# Editing a nanobody against ribonuclease VapC

This site on the bacterial ribonuclease VapC poses a problem of mixed chemistry. Aromatic rings and small helical residues offer surface to pack against, but they lie among lysines, arginines and a glutamate. A binder must cover the nonpolar parts while leaving nearby charges either paired or in water.

Target sequence: MLVDTNIVSYFFRKDTRAAFYEPHVKGKTLFISFITVAELYKWPLERNWSDENKQRLIQYMRSYAVLPFDDQLAWKWAELTVAAKKAGNELSWADSWIAATALRHNLPLVTHNGKHFGKVPGVTLISENRENV

Starting nanobody: EVQLVESGGGLVQAGESLRLSCAASGSSISTYIPGWYRQPPGKQREGVAAINEDGDTEYAESVKGRFAISKANAKNTVYLQMNSLRPEDTAVYYCKVFNNSESYWGQGTQVTVSS

Computed backbone of the complex, before any changes:
């Protein structure tokens, strides 16, 4: 399963929302996009975390398998972005790469922002947010 | 290892209340995220409520305003107060605790709400 940045954050921080996603992800191989790695590294810098807290996050991220950038991902991103623009359903930069990663690897996407991804054709969504479109 | 035992289920009329308890043994639950889940007849298990170590709570939309989760760390126990029960609340209710490394389920308690 591909998990987005918010889902990783919920588990790391022991957010109550993690309880709603834990049954979906338990015992499964969990993947994260390269963009999620970047977003998670940005978080300690914005918050001026201690070195100890930064290391706890980095160690925790080893629980996830990183899906790196490649040419096939770039091609999928280009296809998705052009189609979304023509349909009037443009995604943010980060969400577009996450959706492209899910499509590139044919993975279900676990996200609390299902509304953002609900209009992307071919993405199987798992979301416990009732604001889904 | 943690062992969880639910109690407080039963048969009730619509509009009535029940209080579920989940007694934990083996280890303290203070470092876990406790939650209640339910499996309605013929459906998949779904999340109902959770509480974290800071006392923050989260609820499924279908139970917001009717159900209240709480815990007593000194008693190693998690509670679910279920008010204004509806027939669609009929399910087996499960207690669960988890952290990043491990999780434990209770055996479940039946709640049946008749019209």
């Amino acid at each position: 399963m591909l998990v987005d940045t918010n889902i990783v954050s919920y588990f790391f921080r022991k957010d109550t929302r993690a309880a709603f996603y834990e049954p979906h992800v338990k015992g499964k191989t969990l993947f994260i996009s390269f963009i999620t790695v970047a977003e998670l590294y940005k978080w300690p810098l914005e918050r001026n975390w201690s070195d100890e807290n930064k290391q706890r996050l980095i160690q925790y991220m080893r629980s996830y398998a990183v899906l790196p950038f490649d040419d096939q991902l770039a091609w999928k991103w280009a296809e998705l972005t052009v189609a979304a623009k023509k349909a009037g359903n443009e995604l943010s930069w980060a969400d577009s790469w996450i959706a492209a990663t899910a499509l590139r690897h044919n993975l279900p996407l676990v996200t609390h922002n299902g509304k953002h991804f609900g209009k992307v054709p071919g993405v199987t969504l798992i979301s416990e947010n009732r604001e889904n479109v | 290892e943690v062992q969880l035992v639910e109690s407080g289920g039963g048969l009730v009329q619509a509009g009535e209340s029940l209080r579920l308890s989940c007694a934990a043994s083996g280890s303290s639950i203070s470092t876990y995220i406790p939650g209640w889940y339910r499996q309605p007849p013929g459906k998949q298990r779904e999340g109902v409520a959770a509480i974290n170590e800071d006392g923050d709570t989260e609820y499924a939309e279908s139970v917001k305003g009717r159900f209240a989760i709480s815990k007593a760390n000194a008693k190693n126990t998690v509670y679910l107060q279920m008010n204004s029960l509806r027939p669609e609340d009929t399910a087996v209710y499960y207690c669960k605790v988890f952290n990043n490394s491990e999780s434990y389920w209770g055996q479940g308690t039946q709640v049946t709400v008749s019209s």

Nothing here was measured in a lab: the structures and the effects of edits are all computed. Numbering runs sequentially along each chain, without an antibody scheme. Every edit is to the nanobody, and each design is compared with the parent, the best design up to that point.

## Design 1: E58K/K96N/F98S

E58K/K96N/F98S is predicted to bind far worse. In the parent, CDR2's E58 lies against target T16, R17 and F20. In CDR3, K96 forms a salt bridge with target E22, and F98 covers target F11, A18, A19 and E22. Reversing one charge, removing another and losing the ring leaves no reliable pose, and the blame cannot be divided.

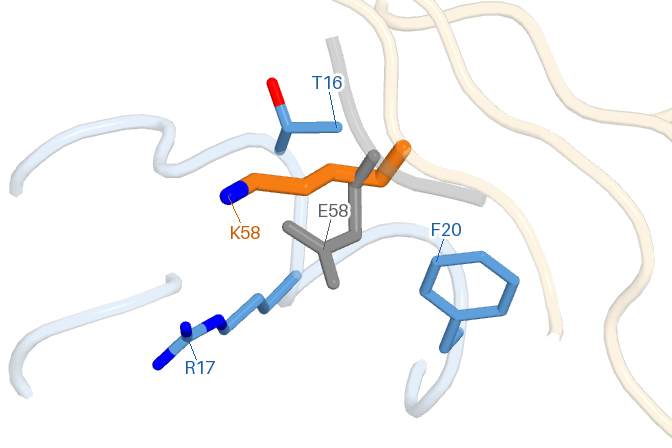
E58K beside target T16, R17 and F20, with the old side chain gray, the new one orange and target residues blue. Dashes in these pictures mark polar contacts in a single prediction; the text follows the consensus of the predictions, so the two can differ.

## Design 2: I33N

I33N alone ranks far lower. I33, in CDR1, rests against target K14, and with asparagine the complex cannot be placed confidently. A lysine's stem is hydrocarbon, so I infer that it suits a nonpolar neighbor better than an amide.

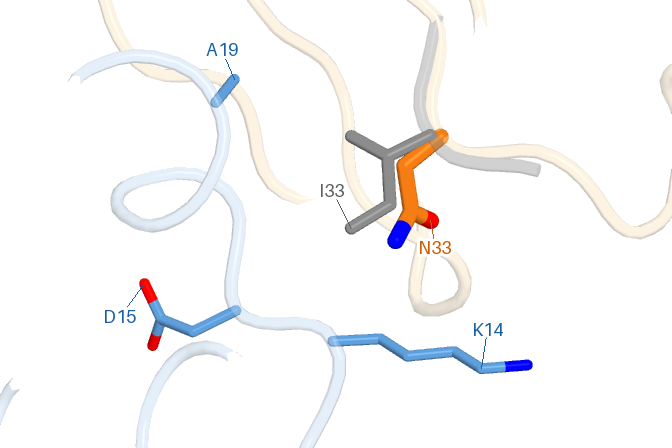
I33N overlaid on the parent's pose, with target K14, D15 and A19.

## Design 3: F98L

With F98L, the nanobody is less likely to bind, by the model. Leucine stays hydrophobic but offers the patch around target F11 and A19 less surface than a ring. That may matter in this parent, though there is no dependable pose to check.

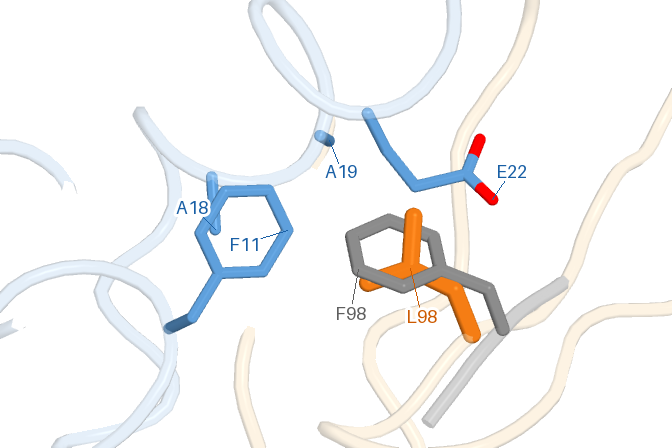
F98L with target F11, A18, A19 and E22.

## Design 4: E58Y/F98L/N100D

Predicted binding is much worse for E58Y/F98L/N100D. It repeats the leucine, puts a ring where E58 meets target F20, and adds a charge where CDR3's N100 touches target Y60. The docking is too uncertain to show what either addition does.

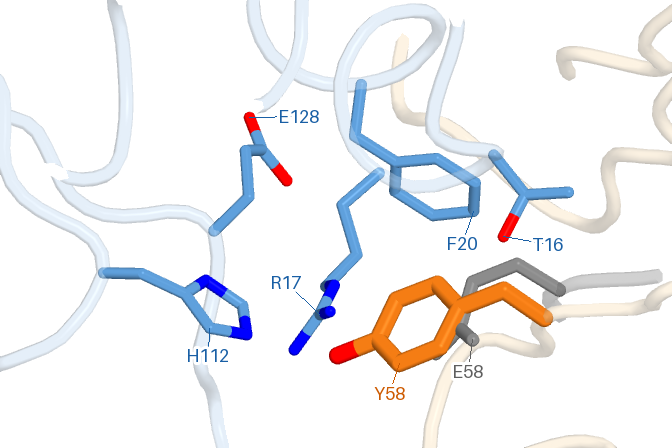
E58Y with target T16, R17 and F20.

## Design 5: T31L/T57W/F98V

T31L/T57W/F98V ranks far below the parent. T31 in CDR1 and T57 in CDR2 only graze target K14 and T16, respectively. Both grow while the side chain over target F11 shrinks, and no convincing pose emerges.

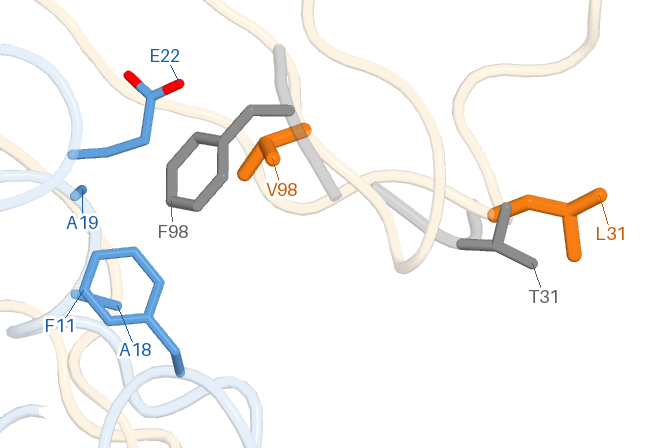
F98V and T31L overlaid on the parent's pose, with target F11, A18, A19 and E22.

## Design 6: I33Q/K96D/F98I

The model makes I33Q/K96D/F98I far less likely to bind. An amide again replaces the isoleucine at target K14, an acid replaces the partner of target E22, and the ring at 98 goes. Like charges might repel, but the unresolved pose cannot confirm that.

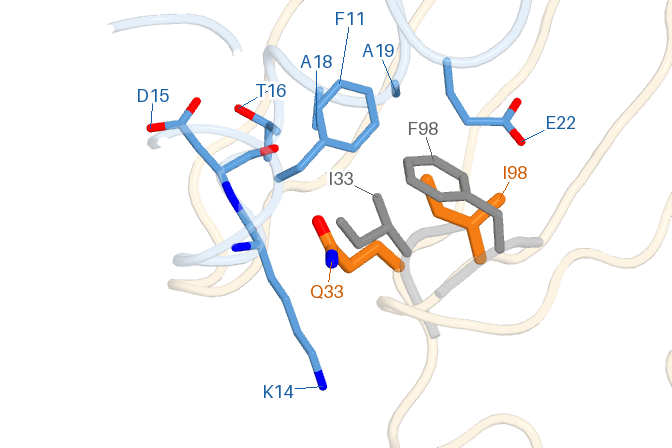
F98I and I33Q overlaid on the parent's pose, with target F11, K14, A19 and E22.

## Design 7: I33W/I51Y/T57N

I33W/I51Y/T57N is also predicted to bind much worse. Tryptophan replaces the compact neighbor of target K14, while CDR2's I51 and T57, which just brush target T16, both change. No trustworthy pose results; crowding by the two aromatics is one possibility.

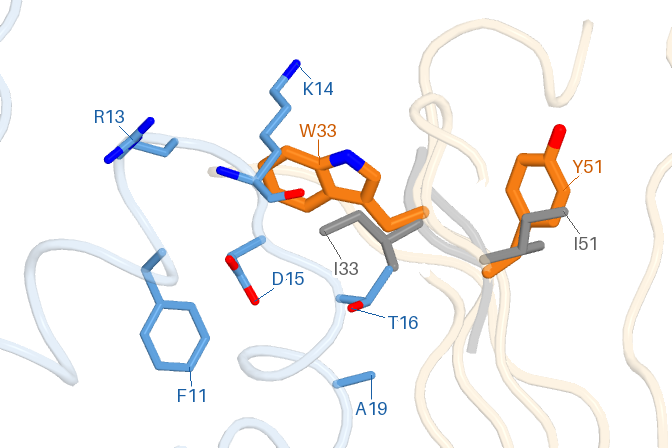
I33W and I51Y overlaid on the parent's pose, with target K14, D15 and T16.

## Design 8: I33V/T57V/N100Q

I33V/T57V/N100Q is predicted to bind better and becomes the parent. V33 still rests on target K14, and V57 remains marginal at target T16. Q100, one methylene longer than asparagine, keeps target Y60, reaches target K14 and hydrogen bonds to the backbone of target F12. That reach is an appealing explanation, though the edit is not isolated.

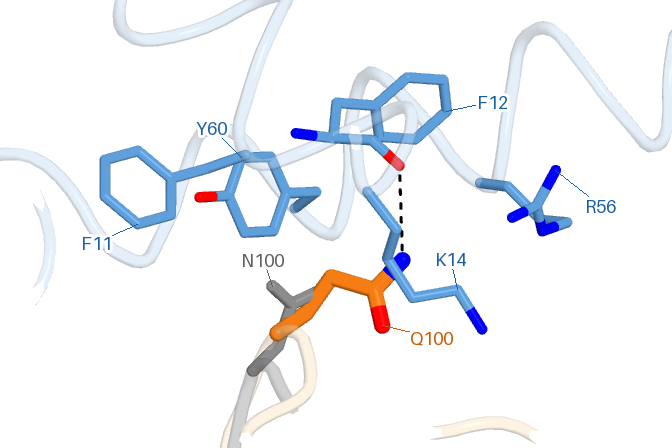
N100Q with target F12, K14 and Y60.

## Design 9: T31E/Y59I/Q100W

T31E/Y59I/Q100W ranks lower. E31 keeps the parent's backbone hydrogen bond to target K14, and CDR2's I59 still skims target F20 but no longer R130. W100 retains only target Y60, giving up the F12 bond and K14 contact. Nanobody E53 also loses its salt bridge to target K14, and framework Y37 its packing on target A19, so the cost may be spread out.

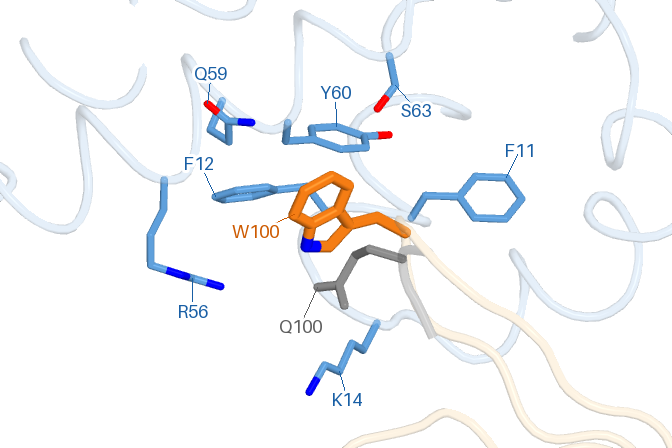
Q100W with target F12, K14 and Y60.

## Design 10: K96G

K96G makes binding more likely, by the model, and is carried forward. The salt bridge to target E22 disappears, and glycine makes no lasting contact. Instead, CDR3's S103 gains a hydrogen bond to target E22 and a backbone bond to target K26, while CDR2's A50 meets target T16. Removing the long lysine may let the nanobody seat more closely.

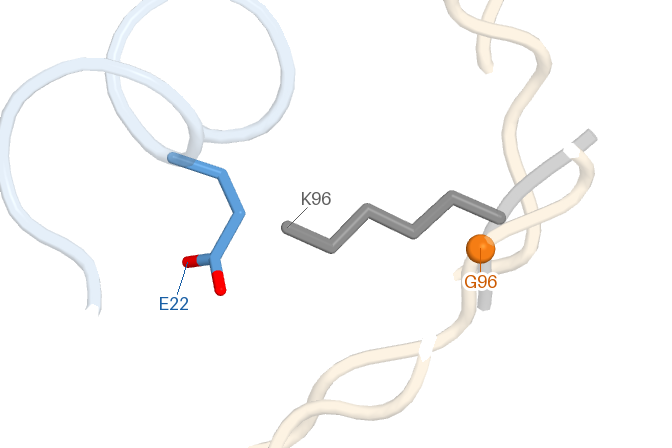
K96G with target E22.

## Design 11: V33I/D56N/Q100N

V33I/D56N/Q100N ranks much lower. I33 still touches target K14, and CDR2's N56 stays peripheral at target T16, but N100 keeps only target Y60, losing F12 and K14. Nanobody N52 and E53 lose their bonds to target K14, and A50 leaves target T16. The shorter amide plausibly loosens the grip on this target loop.

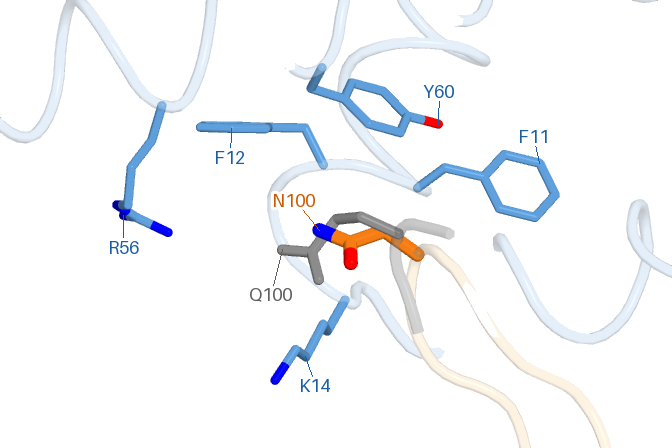
Q100N with target F12, K14 and Y60.

## Design 12: P34A/F98L/E102D

P34A/F98L/E102D ranks higher and is the new parent. L98 covers the same target residues as the ring did: F11, A18, A19 and E22. Positions 34 in CDR1 and 102 in CDR3 make no persistent contact before or after. Nanobody N52 loses its bond to the target K14 backbone, and E58 leaves target T16. The contacts do not explain the gain, but leucine, unfavorable in design 3, is evidently acceptable in this background.

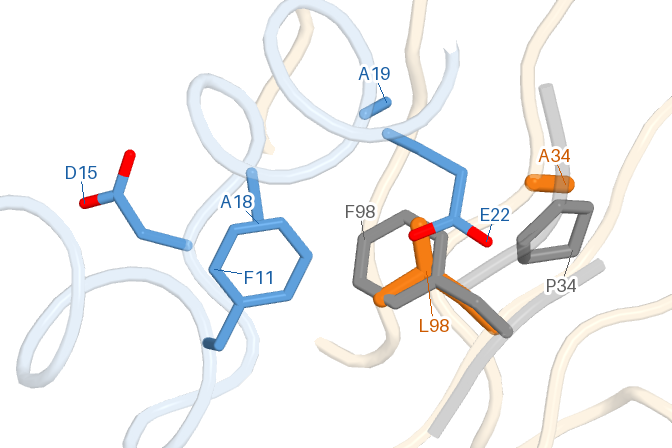
F98L and P34A with target F11, A18, A19 and E22.

## Design 13: V33I

V33I leaves predicted binding about the same, so valine stays. Either side chain lies against target K14, and nanobody N52 regains its bond to that residue's backbone without evident benefit. This suggests that design 11 suffered mainly from its other edits.

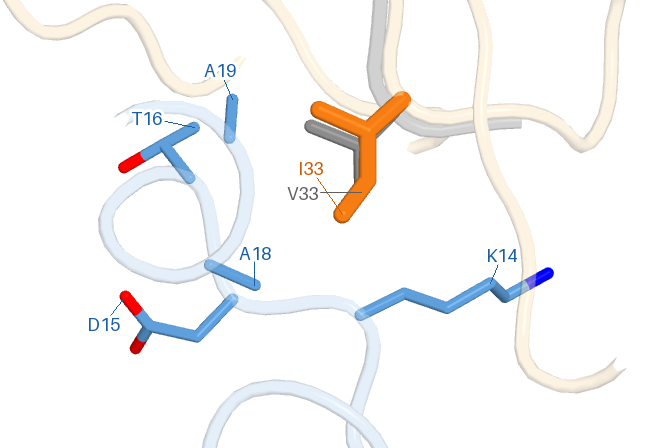
V33I with target K14, D15 and T16.

## Design 14: E53Q/D56P/S103G

For E53Q/D56P/S103G, the prediction is far worse binding. Neutralizing E53 in CDR2 removes its salt bridge to target K14. G103 keeps the backbone bond to target K26 but has no hydroxyl for target E22 and K26. P56 remains at the fringe of target T16, and E58 gains a contact with target R17. Either polar loss could matter, as could proline's rigidity.

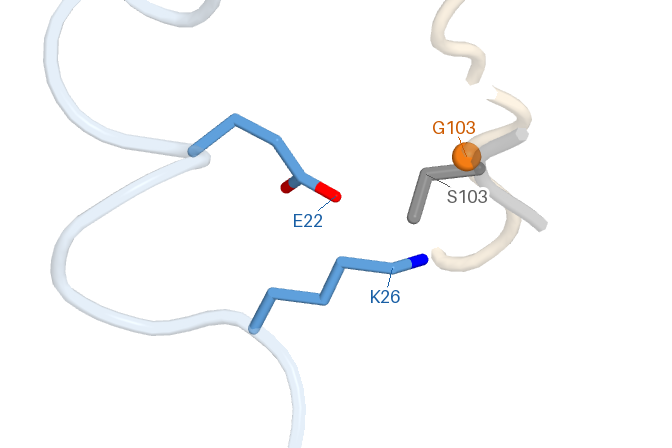
S103G with target E22 and K26.

## Design 15: L98K

L98K is much less likely to bind, by the model. Lysine still reaches target F11 and E22 but loses A18 and A19, and nanobody S103 drops its backbone bond to target K26. Even with a glutamate nearby, a charged chain seems a poor cover for those alanines.

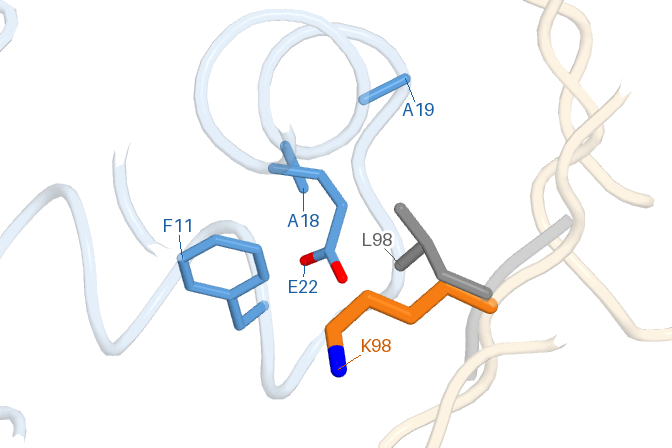
L98K with target F11, A18, A19 and E22.

## Design 16: A50L/D56E/E58Q

A50L/D56E/E58Q falls far down the ranking. In the parent, A50 sits against target T16, D56 grazes it, and E58 rests on target F20. Leucine may be too large for alanine's place, but with three CDR2 edits and no secure pose, that is conjecture.

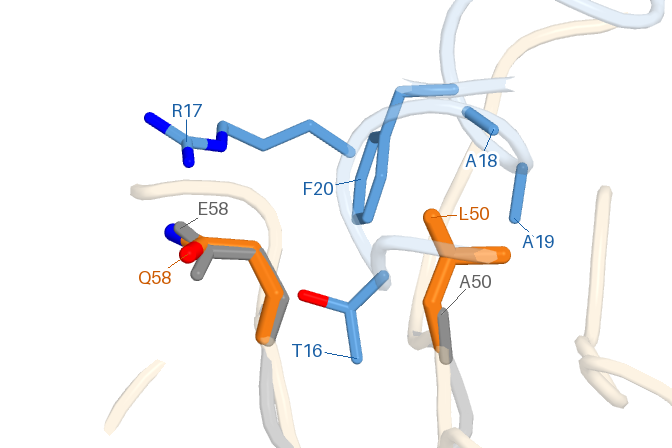
E58Q and A50L overlaid on the parent's pose, with target T16, R17 and F20.

## Design 17: T31E/N52Y/Q100L

T31E/N52Y/Q100L is predicted to bind far worse. It adds a charge at T31 beside target K14, replaces N52 with a ring at target T16, and removes the amide that bonds to the target F12 backbone. The pose is again uncertain, and no edit can be singled out.

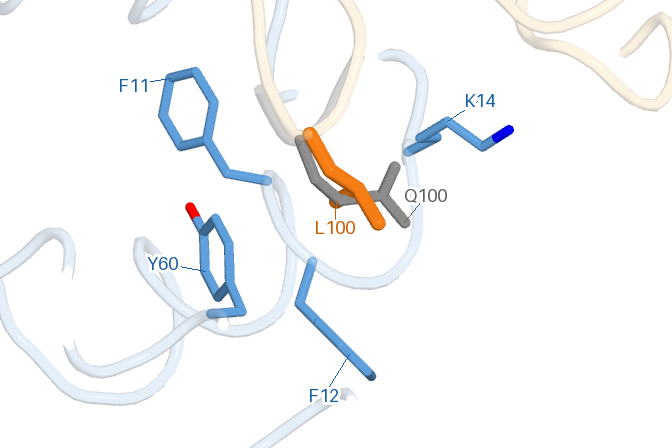
Q100L overlaid on the parent's pose, with target F12, K14 and Y60.

## What the predictions favor

The best overall is design 12, which carries I33V/P34A/T57V/K96G/F98L/N100Q/E102D and is predicted to bind far better than the start, with a confidently modelled interface.

Final nanobody: EVQLVESGGGLVQAGESLRLSCAASGSSISTYVAGWYRQPPGKQREGVAAINEDGDVEYAESVKGRFAISKANAKNTVYLQMNSLRPEDTAVYYCGVLNQSDSYWGQGTQVTVSS

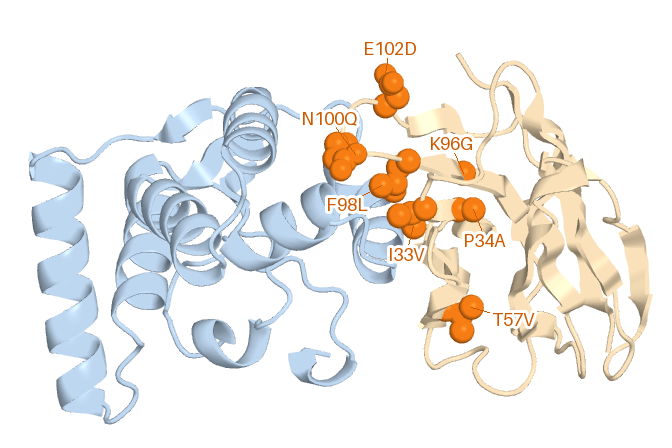
The final complex, with the target pale blue, the nanobody pale orange and side chains that differ from the start as orange spheres.

The predictions favor a hydrophobic side chain at nanobody position 98, over target F11, A18 and A19, with leucine or phenylalanine depending on background. Target K14 is surrounded by valine or isoleucine at 33, an acid at 53, the backbone at 31, and glutamine at 100, which also reaches target Y60 and the F12 backbone. Glycine is preferred to lysine at 96, with serine at 103 bonding to target E22 and K26. The support for Q100, E53 and S103 comes from combined edits and is less certain.

Around these, nanobody A50 and N52 meet target T16, and E58 meets target F20. The framework contributes too: Y37 on target A19 and P23, W105 on target P23 and K26, and E61 paired with target R130.

The clearest things to avoid are asparagine at 33 and lysine at 98. Designs that add bulk near target T16 or replace Q100 also rank lower, though always with other edits present.